Biochemist: The target is a shikimate kinase from Bacteroidota: MYYFCNMKIFIIGYMASGKSKFGRRLASALGKPFIDLDQVIFDRTQRTSGDWIREFGEDKFRQTELLCLLHCLEQDDFVMATGGGTPCFFDNMDRLNKEGVTIWLNTPFGRILHRLRNRKGDRPLVAMFDGNIDRDALEQHYSGRLPFYSKAKIEVIDVDMPAVIAEISKF

The starting design is a 63-residue minibinder: MSSSRYSFFDDKESFERYAKIAADVFKAYLKGEDGKNGKPLYRFAAFLIKVLIKLYLRYKKKQ

This is the structural model for those sequences.
């Protein structure tokens, strides 16, 4: 397999779109390190994204996310799964497109909903999910993020790894 | 670089903006539970300092 030296690849897309799984698979196929930005934030702060937002508010989380992203960009060769909101704040989407190849993992909204339900399968998460998930509000939130994702250099709907790698080679 | 938001470009305004962001984030972190735990606090402070040093060196290099 032919690899691209010193290339940064960013996987973007909504929560539960499968960015981490797809990104790990792509990184393995290309022989590149894999970075999960949410894990970097957790490793550096000992807080999940939800913990940050609950305790300090979204503005402080997005600022922390920005600093973690800047740190990761010191590396010159990787596949990164970003958070679902990462491209939507500051000038992050423009930076990602300047720094490397952006891939939007465009998982259909219905599949995202299915994954969110199954991922939470235990009683505490089901109770929260049963309580008050407004599907229209969630879909509206998803739709508000689409303009950011659509700026990606590559869009993937159905994963075909050889086709994805061929698209990357054009950059 | 002037008008709207945060910029990743290596200039004085961008560096000063990132330094302010790091300070604000650290102040928030100090008020949380991890502000009471020495190891996570020191690791986060060291991380923020590392980020700022590298951004400063890029700014200096472009001058």
């Amino acid at each position: 397999m032919y690899y691209f030296c010193n290339m940064k690849i960013f996987i973007i897309g909504y929560m539960a779109s499968g960015k981490s799984k797809f990104g790990r698979r792509l990184a393995s196929a290309l022989g590149k390190p894999f970075i999960d930005l949410d894990q970097v934030i957790f490793d550096r702060t000992q807080r999940t994204s939800g913990d940050w937002i609950r305790e300090f508010g979204e503005d402080k989380f997005r600022q922390t996310e920005l600093l973690c992203l800047l740190h990761c960009l010191e590396q010159d060769d990787f596949v990164m799964a970003t958070g679902g909101g990462t491209p939507c704040f500051f000038d992050n989407m423009d930076r990602l497109n300047k720094e490397g190849v952006t891939i939007w993992l465009n998982t259909p909204f219905g599949r995202i909903l299915h994954r969110l339900r199954n991922r939470k399968g235990d009683r505490p998460l089901v109770a929260m999910f049963d309580g008050n998930i407004d599907r229209d509000a969630l879909e509206q939130h998803y739709s508000g993020r689409l303009p950011f994702y659509s700026k990606a250099k590559i869009e993937v709907i159905d994963v075909d790894m050889p086709a994805v790698i061929a698209e990357i080679s054009k950059f | 670089m002037s008008s709207s938001r945060y910029s990743f470009f290596d200039d004085k305004e961008s560096f000063e903006r990132y330094a302010k962001i790091a300070a604000d984030v650290f102040k928030a972190y100090l008020k949380g539970e991890d502000g009471k735990n020495g190891k996570p606090l020191y690791r986060f402070a060291a991380f923020l300092i590392k980020v700022l040093i590298k951004l400063y060196l890029r700014y200096k290099k472009k001058q």

Where do they meet?

Structural biologist: On a mostly helical patch of the target, where W52, F56, L66, L67 and L70 lie among polar and charged residues. Every structure and binding effect we discuss is computed rather than measured.

Biochemist: In binder helix 1, F9 only grazes target R95 and K98. Does F9I hurt or help binding?

Structural biologist: Neither, by prediction. Isoleucine still brushes R95, so one marginal hydrophobic contact seems to replace another. F9 stays.

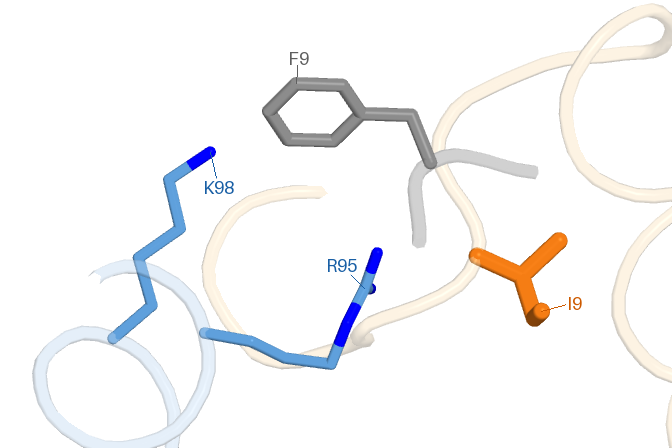
F9I beside target R95 and K98, with the old side chain gray, the new orange and target residues blue. The close-ups each come from a single predicted structure, whose polar contacts are dashed; the text follows the consensus of the predictions, so the two can differ.

Biochemist: A28, in helix 2, rests against target F56 and K60. Would A28M raise or lower binding?

Structural biologist: Lower it sharply, the prediction says. Methionine also reaches target W52, but binder F8 loses target L66 and D91. The extra bulk may disturb how the binder sits.

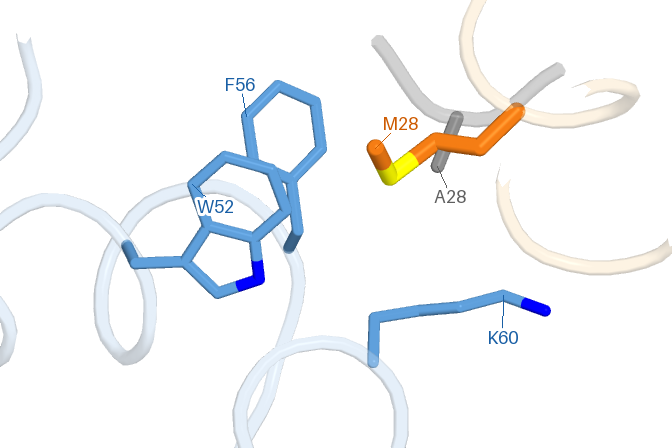
A28M with target W52, F56 and K60.

Biochemist: A28G/K54R changes that alanine and a helix 3 lysine lying against target E74. Would it compromise the hold?

Structural biologist: Yes, a severe loss is expected. Arginine forms a salt bridge with E74, but glycine makes no stable contact and the binder shifts. Glycine may loosen the helix, though neither mutation is tested alone.

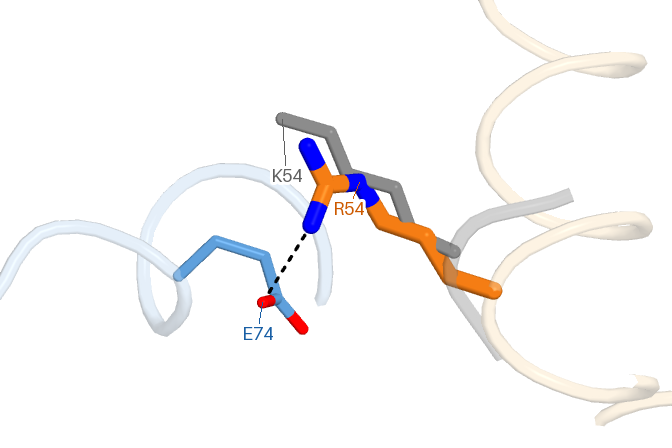
K54R beside target E74.

Biochemist: Y18, in helix 2, leans on target L70. Does Y18R affect binding?

Structural biologist: It seems to: predicted binding weakens greatly. Arginine still meets L70, but binder F8 loses target R95, and binder D34 loses its salt bridge to target R47. A flexible, charged chain probably replaces the ring poorly.

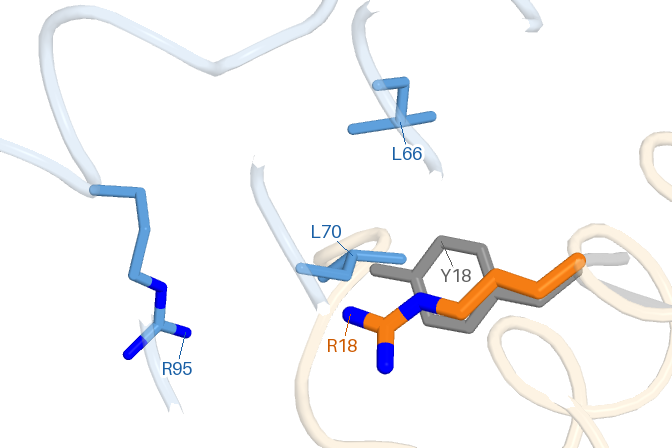
Y18R with target L66, L70 and R95.

Biochemist: Does the opposite charge beside L70, Y18E, hurt or help?

Structural biologist: It hurts badly in the prediction, which finds no reliable binding arrangement. With both charges failing, this leucine surface probably prefers a largely nonpolar partner.

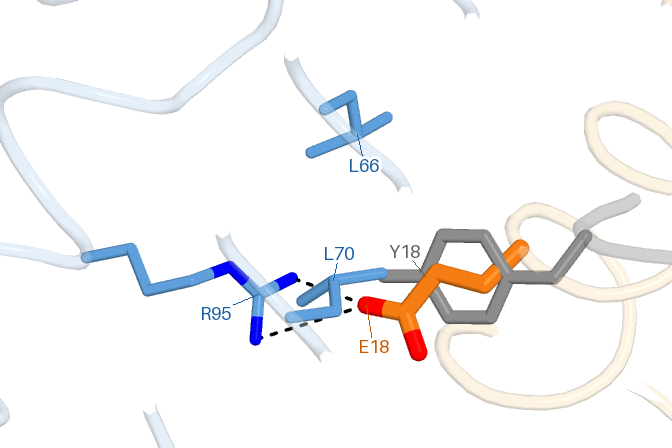
Y18E with target L66, L70 and R95.

Biochemist: F47, in helix 3, sits against target R44, C68 and H71. Would F47I raise or lower binding?

Structural biologist: Lower it, by a wide predicted margin, and the binder's placement becomes uncertain. Hydrophobicity alone seems insufficient; branched isoleucine lacks the ring's reach and flat face.

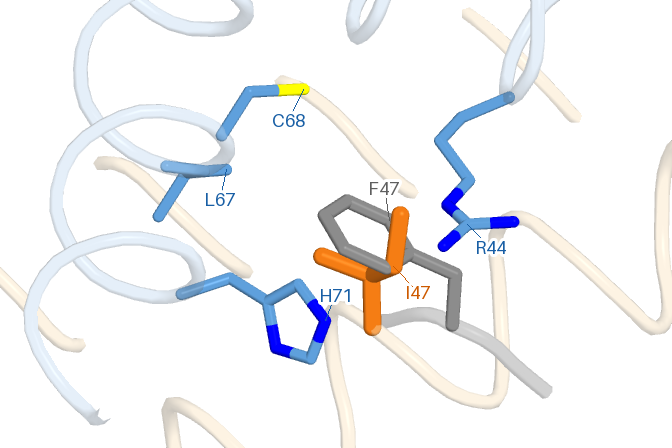
F47I among target R44, L67, C68 and H71.

Biochemist: D34E/F47E replaces that ring and lengthens the loop aspartate paired with target R47. Would the hold suffer?

Structural biologist: Yes, heavily, as modelled, and no convincing complex emerges. Losing the ring could suffice, given F47I, but the contribution of D34E is unknown.

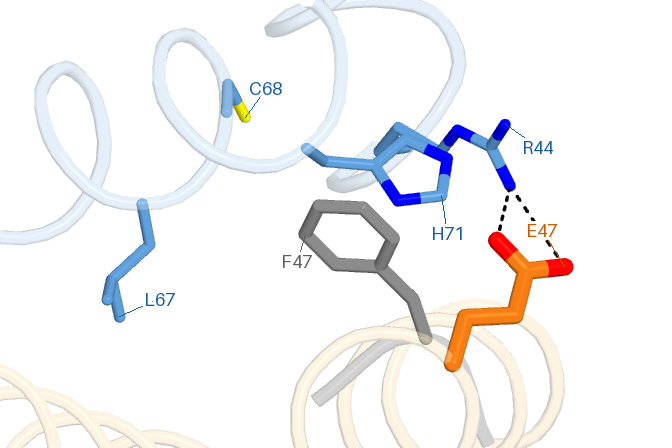
F47E among target R44, L67, C68 and H71.

Biochemist: The binder's loop residue E33 just brushes target R47 and E55. Does E33F affect binding?

Structural biologist: Predicted binding improves greatly, and this variant becomes the baseline. The contacts don't explain why: phenylalanine finds no lasting partner, binder D34 loses its salt bridge, and binder F8 loses target L66 and D91.

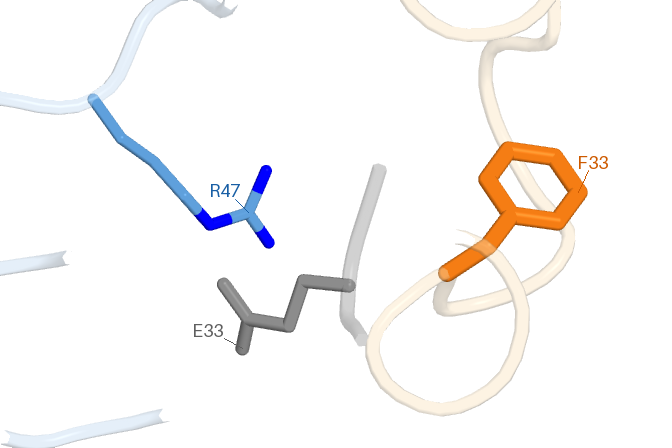
E33F near target R47.

Biochemist: In this baseline, neither R5 nor F8 in helix 1 consistently touches the target. Does R5L/F8K hurt or help?

Structural biologist: It is predicted to help, so both mutations join the baseline. Neither new residue makes steady contact, but binder F9 now settles against target D91, D94 and R95. The benefit may be indirect, and I can't assign it to either mutation.

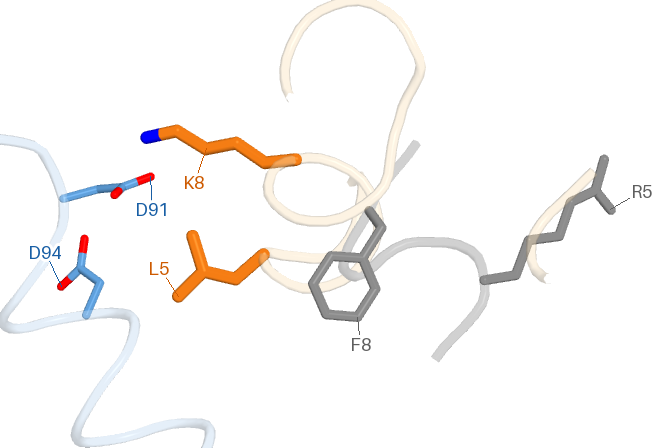
R5L/F8K near target D91 and D94, with the old binder laid onto the new pose.

Biochemist: L55, in helix 3, meets target L70. Relative to the baseline, would L55V raise or lower binding?

Structural biologist: The expectation is lower. Valine scarcely reaches L70, binder F9 loses target D94 and K98, and binder V25 loses target L67. Leucine's length probably helps seat the binder.

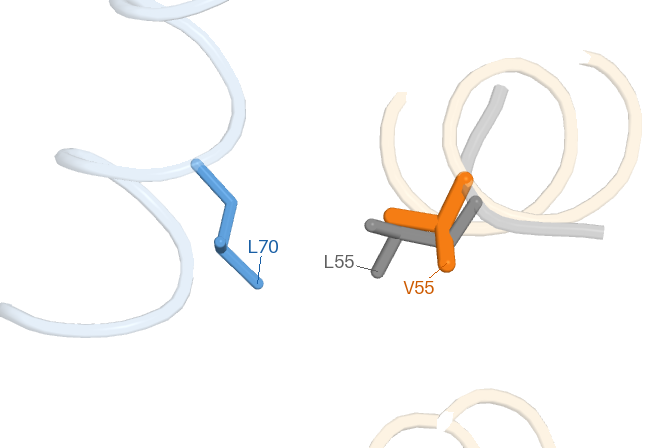
L55V beside target L70.

Biochemist: Y6, in helix 1, lies against target K98. Would Y6E compromise the hold?

Structural biologist: Unlikely; the modelled hold stays about the same. Glutamate makes no persistent contact, suggesting that the tyrosine's packing is dispensable. The baseline keeps Y6.

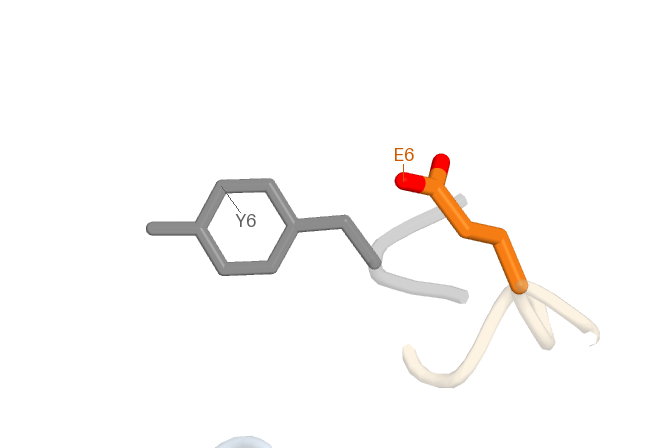
Y6E, with the old binder laid onto the new pose.

Biochemist: In helix 3, P40 touches target Q46 and R43 skims target D43. Does P40L/R43K affect binding?

Structural biologist: It doesn't appear to in the prediction. Leucine keeps the Q46 contact, while lysine has no regular partner. The arginine's glancing contact probably matters little. Neither mutation is kept.

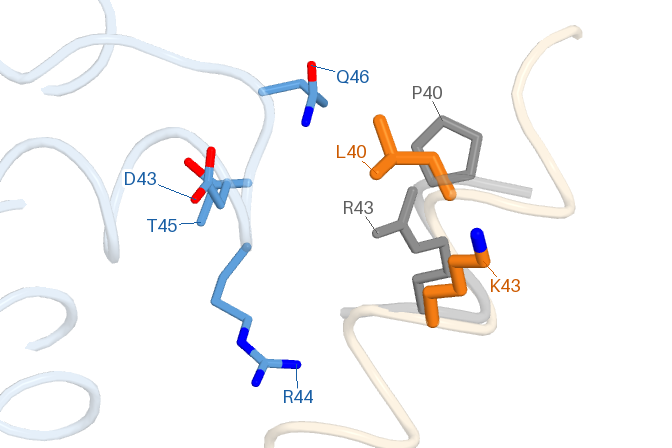
P40L/R43K with target D43, R44, T45 and Q46.

Biochemist: S2P/V51T changes a loop serine without stable target contact and a helix 3 valine against target H71. Does it hurt or help?

Structural biologist: Neither, as computed, so the baseline stands. Proline also lacks a partner, and threonine still meets H71, probably because it resembles valine in shape.

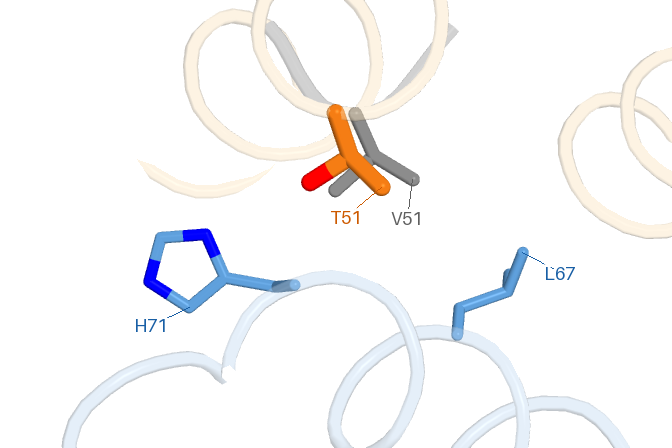
V51T with target L67 and H71.

Biochemist: Binder F9 now lies against target D91, D94, R95 and K98, while R58 in helix 3 sits near the like-charged target R95. Would F9N/R58P raise or lower binding?

Structural biologist: Lower it, according to the prediction. Neither replacement engages the target, and binder V25 trades target L67 for W52. Losing the ring, putting proline in a helix, or both may outweigh any relief from repulsion.

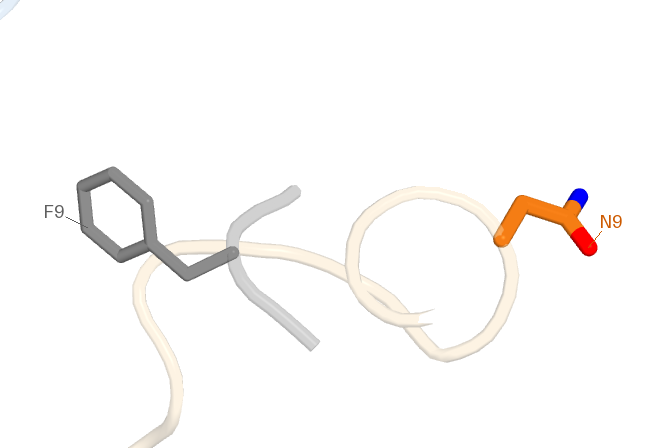
F9N, with the old binder laid onto the new pose.

Biochemist: Back at the proline touching target Q46, would P40Y compromise the hold?

Structural biologist: Unlikely; little change is expected, and P40 stays. Tyrosine meets Q46 as proline and leucine do, suggesting room for varied side chains.

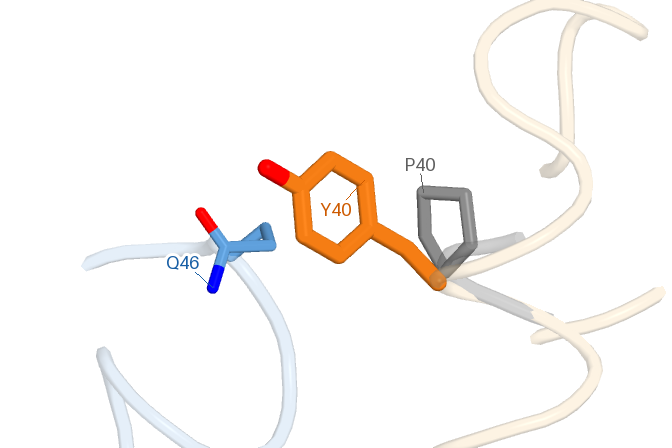
P40Y beside target Q46.

Biochemist: F44, in helix 3, rests on target T45. Does F44G affect binding?

Structural biologist: It seems to: computed binding falls steeply, with no dependable placement for the binder. Glycine removes the ring's packing and may also destabilize the helix.

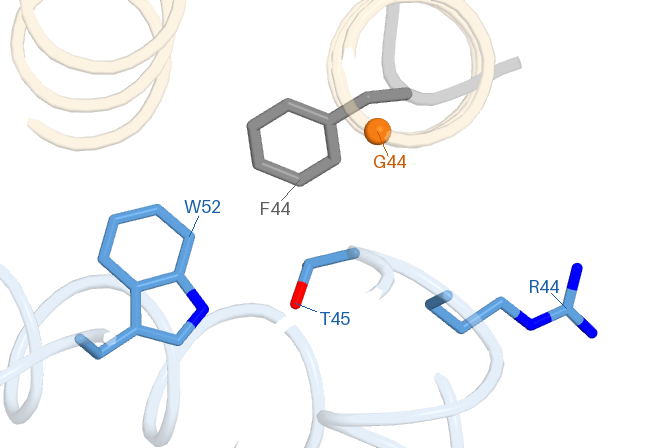
F44G with target R44, T45 and W52.

Biochemist: L5 in helix 1 has no regular target partner, whereas V25 in helix 2 nestles against target Q63, T64 and L67. Does L5N/V25F hurt or help?

Structural biologist: It is predicted to hurt greatly, leaving the complex poorly defined. Phenylalanine probably overfills the valine's space, though L5N could contribute.

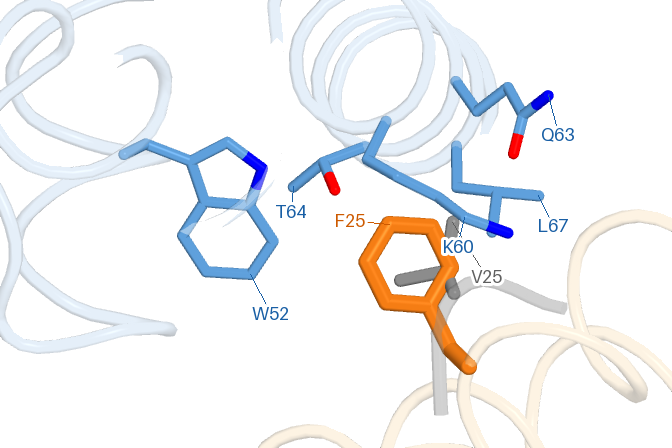
V25F among target W52, K60, Q63, T64 and L67.

Biochemist: Which design comes out best overall?

Structural biologist: The variant carrying R5L/F8K/E33F, with a confidently modelled interface and far better predicted binding than the start: MSSSLYSKFDDKESFERYAKIAADVFKAYLKGFDGKNGKPLYRFAAFLIKVLIKLYLRYKKKQ

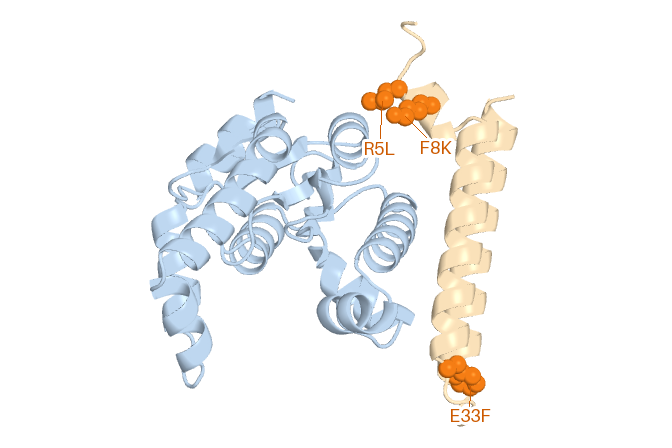
The final complex, with the target pale blue, the binder pale orange and the side chains of R5L/F8K/E33F as orange spheres.

Biochemist: So what does this target want from a binder?

Structural biologist: The predictions favor aromatic residues on helices 2 and 3: Y18 against target L66 and L70, hydrogen-bonding to R95; F44 against target T45; and F47 against target R44, C68 and H71. They also favor leucine's reach at binder position 55, alanine at 28 and, less certainly, compact valine at 25 and a ring at 9. Binder Y29 hydrogen-bonds to the backbone of target T45, but no variant tests it.

They favor keeping F33 and the L5/K8 pair too, although none steadily touches the target, while binder positions 6, 40 and 51 appear to tolerate the substitutions tried. They argue against charge at 18, losing the rings at 44 or 47, shortening 55, and adding bulk at 28 or probably 25. Every variant placing glycine or proline in a helix also fares worse, though each removes contacts as well.